# Substitutions in an antibody Fv against Protein aveugle

The target was Protein aveugle from Thoracicalcarea.

Target sequence: MTRASAPPRLVYRWSVTDVQKWLRRHLSDYHSLYSEHFLQHDIAGAALVRLSRPQLQNMGIADPKHREDIYREIAKLRLKSDLLEIRNVYTNVKGDAVLV

Starting Fv, numbered sequentially along each chain: VH: QVQLQQSDAELVKPGASVKISCKASGYTFTDIDMHWAKQKPEQGLEWIGYIDPENGDTKYNEKFKGKATLTADKSSSTAYMQLNSLTSEDSAVYFCKRGTYGHWGQGTTLTVSS VL: DIQMTQSPASLSVSVGETVTITCRASENIDDNFAWYQQKQGKSPQLLVYAADFLADGVPSRFSGSGSGTQYSLKINSLQSEDFGSYYCQHFYSTPYTFGGGTRLEIK

Folding the sequences together gives this model.
Amino acid sequence: MTRASAPPRLVYRWSVTDVQKWLRRHLSDYHSLYSEHFLQHDIAGAALVRLSRPQLQNMGIADPKHREDIYREIAKLRLKSDLLEIRNVYTNVKGDAVLV
Amino acid sequence: QVQLQQSDAELVKPGASVKISCKASGYTFTDIDMHWAKQKPEQGLEWIGYIDPENGDTKYNEKFKGKATLTADKSSSTAYMQLNSLTSEDSAVYFCKRGTYGHWGQGTTLTVSS
Amino acid sequence: DIQMTQSPASLSVSVGETVTITCRASENIDDNFAWYQQKQGKSPQLLVYAADFLADGVPSRFSGSGSGTQYSLKINSLQSEDFGSYYCQHFYSTPYTFGGGTRLEIK
């Protein structure tokens, strides 16, 4: 039996574990540096898609280039999630803004 | 630096109630759920429940419903667990834990004896 | 409720040996899983999260593996500071149950 687990398609439903897997897969260098920052702040999918650049700094990600790279990947993820929600007749999209 | 400071050991009589505290520092208290666990030497660890300190929402292990009540005080960054109708079976070390994989408090030993 | 069956319950081994501890979940938990180490008189400390992610500061001689219902912790070249108790826990659905624990004694 091989490993077949995949995170839910809607990022909002991701567990803390799913976020860690995503971080390792898509931002592997930053997973090495910051996995504990995300883990210790209990970042699950709902929190992940709402993270702002100031919140990344408050989590201890002090390098602004690292914050921008991470924020950019979160933004991509948020866009994919918003497109899935539109197909499910849920909430609208406000450009880069995340519904609170 | 994240710290969870639990209240001191308690010695209480059967039938009483006790309130164990867990004071959080080094992070924004309301951002992360607080979990509680019970440890008896012969029975290992049991998960009691968690509280969302932002809005007070709780989730309990069914085994502990009616026994444990979880609360949180935002102004003091302190989570509480009240244990009611104590019996010798409630004698254990109780831990608070920050979030899913997070930091653990130092533990509070509760002894229930006549 | 998801049951976590942890084995062995206890183990006596010598420094330098390699040990494996296992946890089996009664249903798929999708790597929502952790290993903890607990020294006597202390609180548990995270060793491994998400099945195979090593927590910061944990020596590389520790490793986690598994998926689905079957998970393992391996300790290579056991050191004297590694003895104590080990617990697994899942986080797939409430209640977030623990395994029964493994007491590791060095002899």

All structures and outcomes here are computed predictions, and none was measured in an experiment.

1. The first design combined heavy R98Y + light D30T + light Y49H. Heavy Arg98 had hydrogen-bonded to target Gln40, light Asp30 had only grazed the target, and light Tyr49 had contacted target Gln20, Ser35 and Leu39. Predicted affinity fell, so the starting Fv remained the baseline. The model could not place the variant reliably, and no single substitution could be blamed.

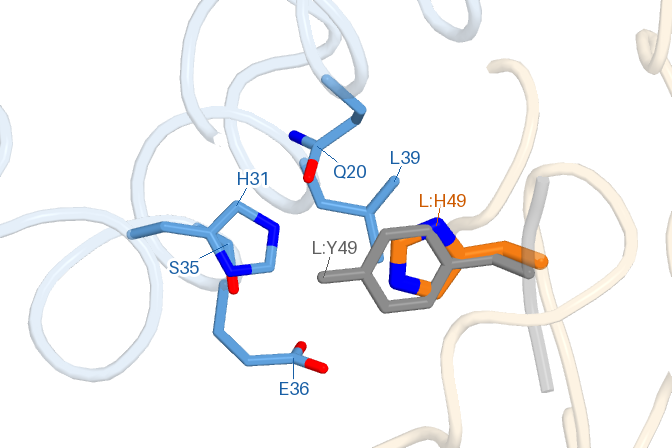
Light Y49H is shown with the old side chain gray, the new one orange, and target Gln20, His31, Ser35, Glu36 and Leu39 blue. Dashes in these pictures mark polar contacts in a single prediction; some don't hold up in repeat predictions, and the text doesn't count them.

2. Light F53M replaced a ring that lay against target Gln20, Lys21, Arg24 and His31. Predicted affinity rose sharply, and this design became the baseline. Light Met53 kept all those partners except His31. Elsewhere, heavy His103 gained a hydrogen bond to target Gln40, while light Tyr49 lost one to target Gln20. Flexible methionine probably fitted among the long side chains of this helix better than a rigid ring.

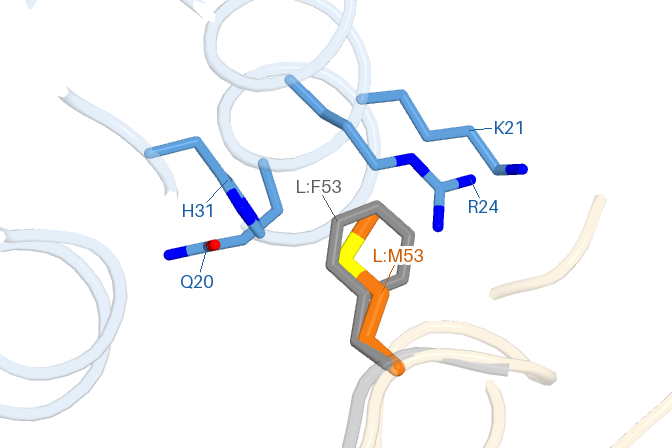
Light F53M is shown with target Gln20, Lys21, Arg24 and His31.

3. Light D56N neutralized an aspartate that touched the like-charged target Glu36 and hydrogen-bonded to it through the backbone. The substitution was predicted to be harmless but no help, and was not kept. Asparagine still touched Glu36 but lacked the hydrogen bond, a loss that may have offset the relief from repulsion.

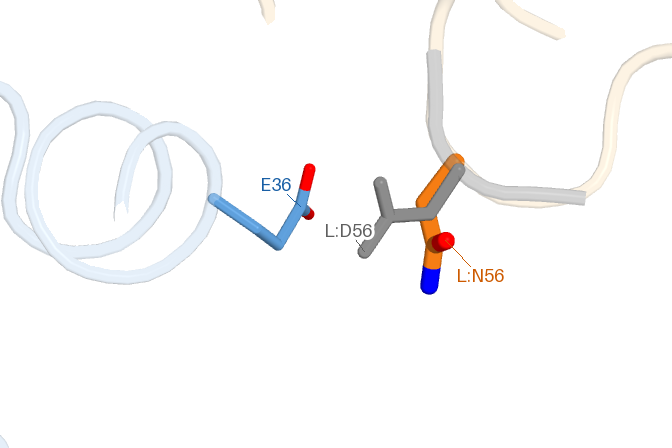
Light D56N appears beside target Glu36.

4. Light A55K lengthened a residue that scarcely reached target Glu36. It was expected to enhance affinity and joined the baseline. The lysine formed a salt bridge with Glu36, suggesting that its reach and positive charge made use of an acid that alanine could not engage.

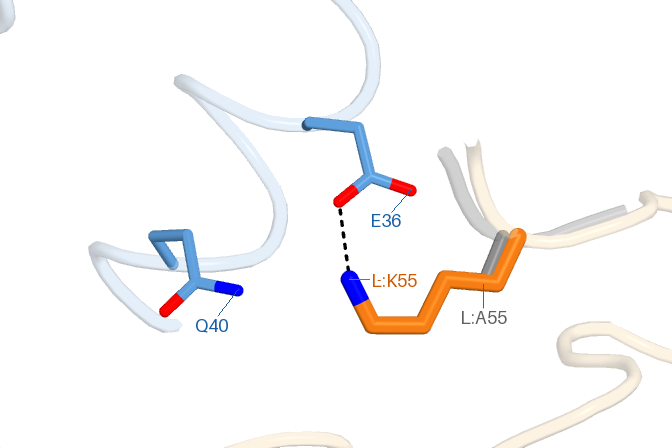
Light A55K is shown with target Glu36 and Gln40.

5. Light Y49L replaced a framework tyrosine that rested on target Gln20 and Leu39 and hydrogen-bonded to Ser35. The design was inferior by the score and was dropped. Leucine kept both packing partners without the hydrogen bond, and light Lys55 now touched target Leu39. A branched side chain may have covered this surface less well than a flat ring.

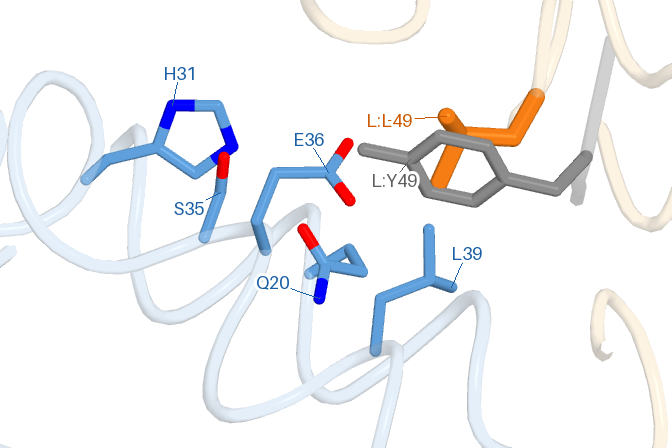
Light Y49L appears among target Gln20, His31, Ser35, Glu36 and Leu39.

6. Heavy Y101T + light D56R changed a tyrosine that lay against target Val16 and Leu39 and hydrogen-bonded to Thr17, along with the aspartate beside target Glu36. The pair was predicted to be harmful, and the baseline stood. Light Arg56 added hydrogen bonds to the backbone of target Ser32 and Leu33, but heavy Thr101 only brushed Leu39, and light Asn32 lost its packing against Thr17. Losing the tyrosine's hydrophobic cover plausibly outweighed the new bonds, though neither substitution was tried alone.

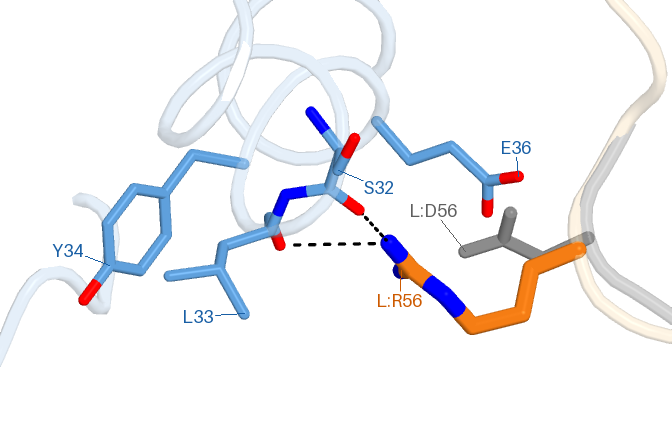
Light D56R is shown with target Ser32, Leu33, Tyr34 and Glu36.

7. This design carried heavy G99S + heavy Y101I + light N32L. The glycine had grazed target Asp42, the tyrosine had contacted Val16, Thr17 and Leu39, and the asparagine had hydrogen-bonded to Ser15 and Thr17. By the model it was far less likely to bind, and it was discarded. No dependable structure emerged, although neither isoleucine nor leucine can supply side-chain hydrogen bonds, which may have mattered.

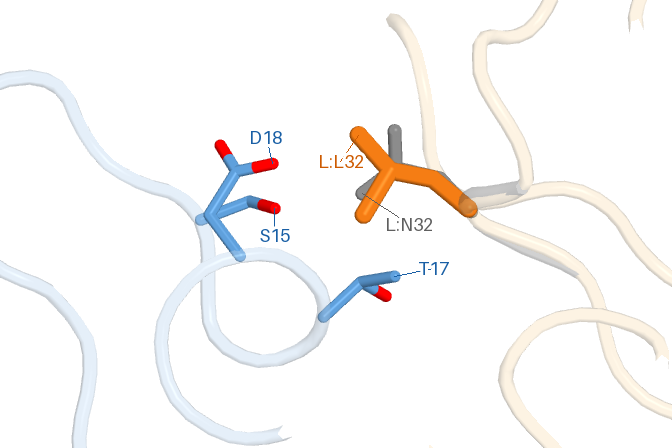
Light N32L is laid onto the earlier design's pose near target Ser15, Thr17 and Asp18.

8. Heavy T100I + light D31S replaced a threonine that touched target Val16 and hydrogen-bonded to Asp42, and an aspartate salt-bridged to target Lys21. Predicted affinity fell steeply, leaving the baseline unchanged. The binding arrangement was too uncertain to read. Removing both a hydroxyl and a charge probably cost polar contacts, but the share of each was unknown.

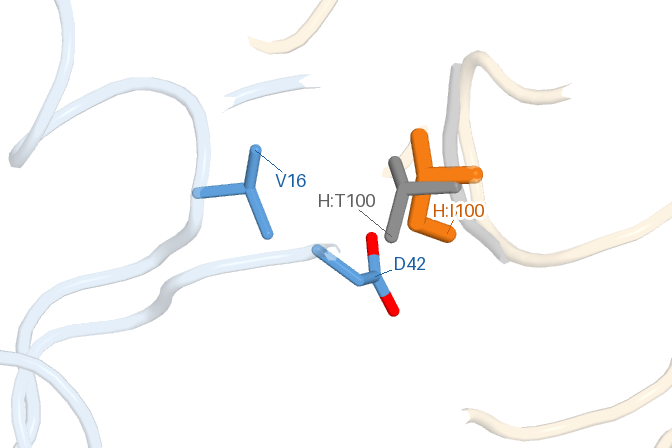
Heavy T100I is overlaid on the earlier pose beside target Val16 and Asp42.

9. Heavy Y101R + light D30T altered the tyrosine over target Val16 and Leu39 and an aspartate near the like-charged target Asp18. The pair was expected to reduce affinity greatly and was not kept. The model found no convincing placement. Charged arginine may have suited that hydrophobic patch poorly, though its effect was not isolated.

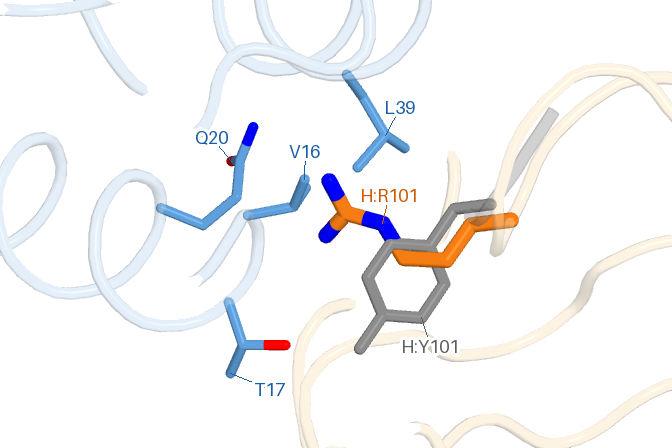
Heavy Y101R is overlaid on the earlier pose with target Val16, Thr17, Gln20 and Leu39.

10. Heavy E54K + light D56N changed a glutamate with no lasting target contact and the aspartate next to target Glu36. Together they were predicted to be helpful, and both entered the baseline. Light Asn56 kept the packing and backbone hydrogen bond to Glu36 without the repulsion, while heavy Lys54 found no stable partner. Since light D56N alone had made no difference on an earlier baseline, longer-range electrostatics or the neighboring light Lys55 may have contributed.

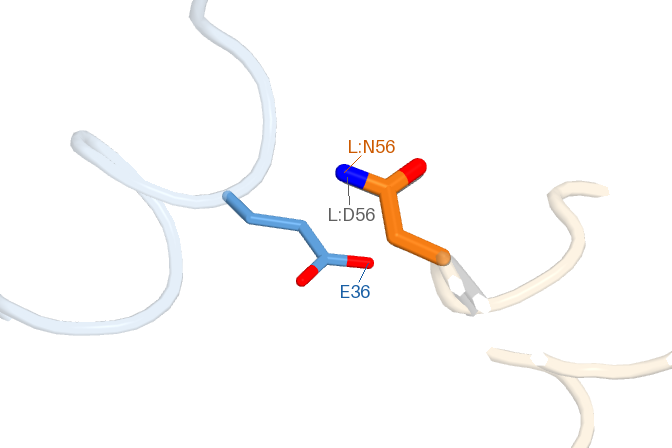
Light D56N is shown next to target Glu36.

11. Light M53Y exchanged the methionine lying among target Gln20, Lys21, Arg24 and His31. This design was far inferior by the score, so methionine stayed. Tyrosine lost contact with Lys21 but kept the others. Phenylalanine had reached Lys21 and still fared poorly, so a bulky, rigid ring seemed the likelier problem.

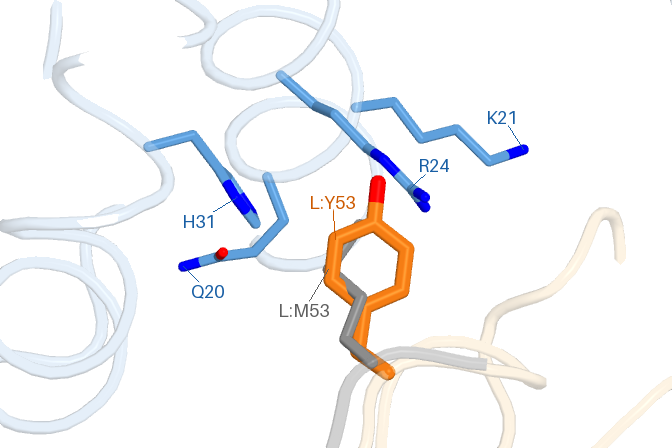
Light M53Y appears with target Gln20, Lys21, Arg24 and His31.

12. Light Y49W enlarged the ring that contacted target Gln20, Ser35 and Leu39. It was predicted to be very harmful and was rejected. Tryptophan touched the same residues but made no hydrogen bond to Ser35. Heavy Thr100 also lost contact with target Val16, and light Met53 with target Lys21, suggesting that the extra bulk disturbed the wider fit.

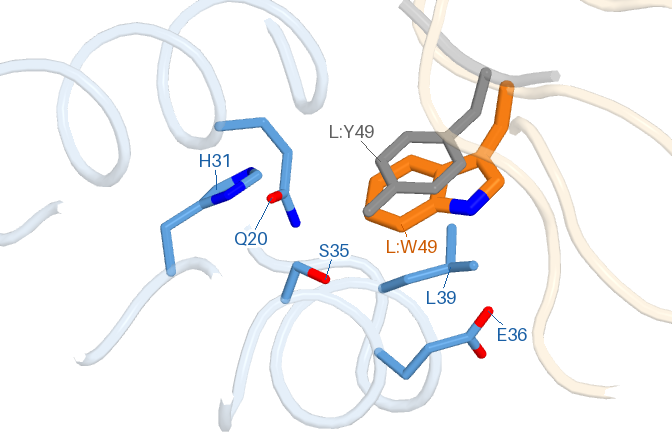
Light Y49W is shown among target Gln20, His31, Ser35, Glu36 and Leu39.

13. Heavy G99Y + light D30S + light N56D replaced the glycine grazing target Asp42, an aspartate now salt-bridged to target Lys21, and the asparagine on target Glu36. Predicted affinity fell a long way, and the baseline held. Heavy Tyr99 reached target Leu39, Gln40 and Asp42, but the Fv shifted, losing some packing at Val16 and Thr17. Light Ser30 lacked the salt bridge, and light Asp56 again put like charges together. The new contacts apparently could not repay these combined costs.

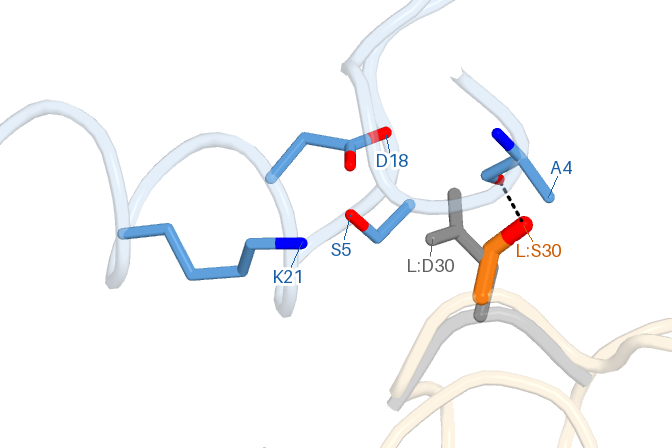
Light D30S appears with target Ala4, Ser5, Asp18 and Lys21.

14. Light D30N + light F91L + light T94S changed the aspartate near target Asp18 and Lys21, plus two residues without persistent target contacts. The design was more likely to bind, by the model, and became the baseline. Light Asn30 gave up both the Lys21 salt bridge and the repulsion from Asp18, and hydrogen-bonded to target Ser5. Light Leu91 and Ser94 still had no regular partners, so the source of the gain was unclear.

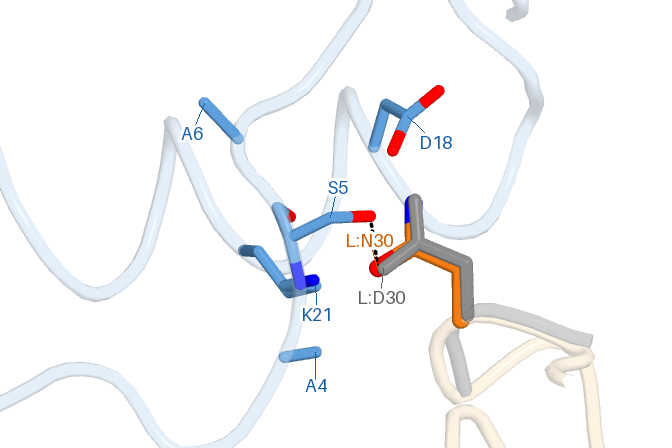
Light D30N is shown with target Ala4, Ser5, Ala6, Asp18 and Lys21.

15. Light D52P replaced an aspartate salt-bridged to target Arg24. It was expected to reduce affinity severely and was dropped. Proline made no lasting contact, light Tyr49 switched its hydrogen bond from target Ser35 to Gln20, and light Met53 left target His31. The lost charge pair and a constrained loop backbone were both plausible causes.

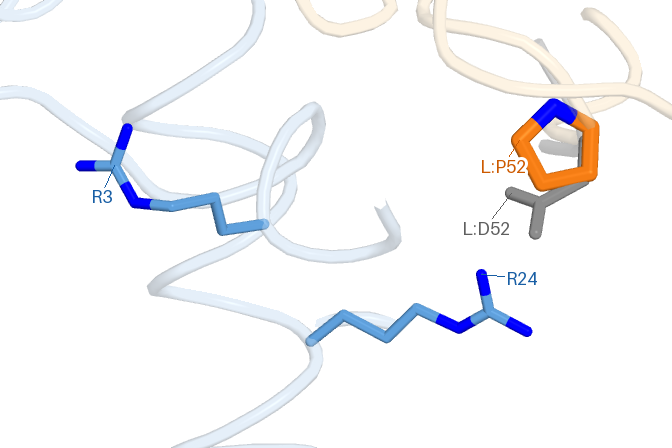
Light D52P appears beside target Arg3 and Arg24.

16. Light N30L + light Y49H + light D52Q replaced the hydrogen-bond partners of target Ser5 and Ser35 and the acid paired with target Arg24. By the score the design was much inferior, and it was not carried forward. Its contacts could not be modelled with confidence. Loss of the salt bridge may again have contributed, as may the smaller, more polar ring at light position 49.

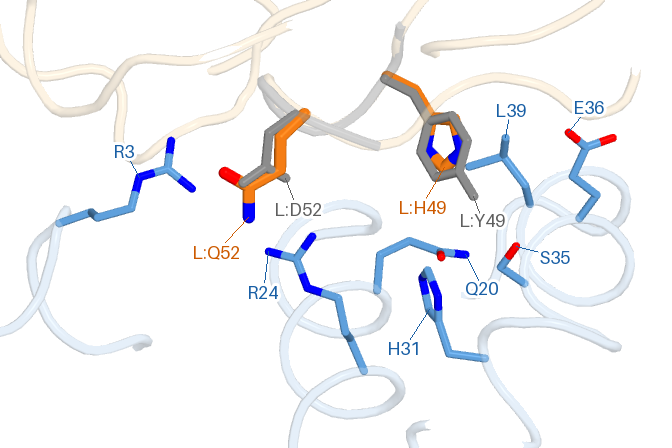
Light Y49H + light D52Q are overlaid on the earlier pose with target Arg3, Gln20, Arg24, His31, Ser35, Glu36 and Leu39.

17. Light N30D reverted the asparagine that hydrogen-bonded to target Ser5. Predicted affinity hardly moved, and the baseline kept asparagine. Aspartate lost that bond and again sat near target Asp18. The gain in design 14 may therefore have owed more to light F91L, light T94S or both, although the contacts did not explain how.

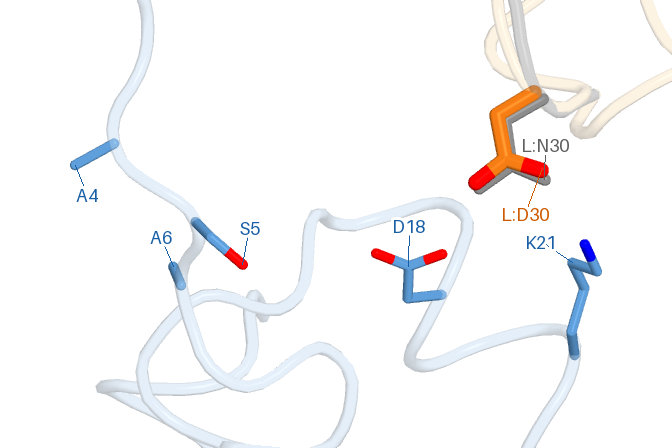
Light N30D is shown with target Ala4, Ser5, Ala6, Asp18 and Lys21.

18. Light Y49F removed the hydroxyl from the tyrosine contacting target Gln20, Ser35 and Leu39. The substitution was predicted to be harmless, with no gain to displace the baseline. Phenylalanine still lay against Gln20 and Leu39, and light Lys55 added packing against target Glu36. Taken with the leucine and tryptophan designs, this suggested that ring size and shape mattered more than the Ser35 hydrogen bond.

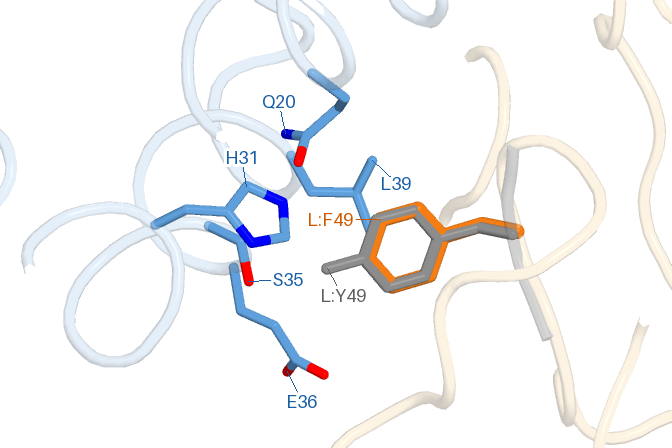
Light Y49F appears among target Gln20, His31, Ser35, Glu36 and Leu39.

Design 14 was the best overall, with a confidently modelled interface and a predicted affinity far above that of the start. It carried heavy E54K and light D30N + F53M + A55K + D56N + F91L + T94S.

Final sequence: VH: QVQLQQSDAELVKPGASVKISCKASGYTFTDIDMHWAKQKPEQGLEWIGYIDPKNGDTKYNEKFKGKATLTADKSSSTAYMQLNSLTSEDSAVYFCKRGTYGHWGQGTTLTVSS VL: DIQMTQSPASLSVSVGETVTITCRASENINDNFAWYQQKQGKSPQLLVYAADMLKNGVPSRFSGSGSGTQYSLKINSLQSEDFGSYYCQHLYSSPYTFGGGTRLEIK

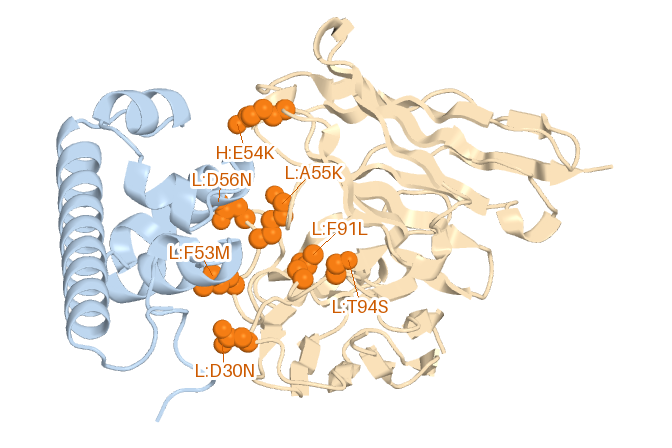
The whole final complex is shown with the target pale blue, the binder pale orange, and side chains that differ from the start as orange spheres.

Against this target, the predictions favored a light chain that matched both the shape and the charges of the helices. That meant flexible methionine at light 53, against target Gln20, Lys21, Arg24 and His31, and tyrosine or phenylalanine at light 49, over target Gln20 and Leu39. It also meant aspartate at light 52 for target Arg24 and lysine at light 55 for target Glu36. Asparagine at light 56 helped only in combination, while light 30 accepted either asparagine or aspartate.

The favored designs also kept heavy Arg98 on target Gln40, heavy Thr100 on target Asp42, heavy Tyr101 over target Val16 and Leu39, light Asp31 on target Lys21, and light Asn32 on target Ser15 and Thr17. These were changed only alongside other residues, so their individual importance was less certain. The predictions argued against aromatic rings at light 53, leucine or tryptophan at light 49, proline at light 52, and combinations that rewrote heavy positions 98 to 101.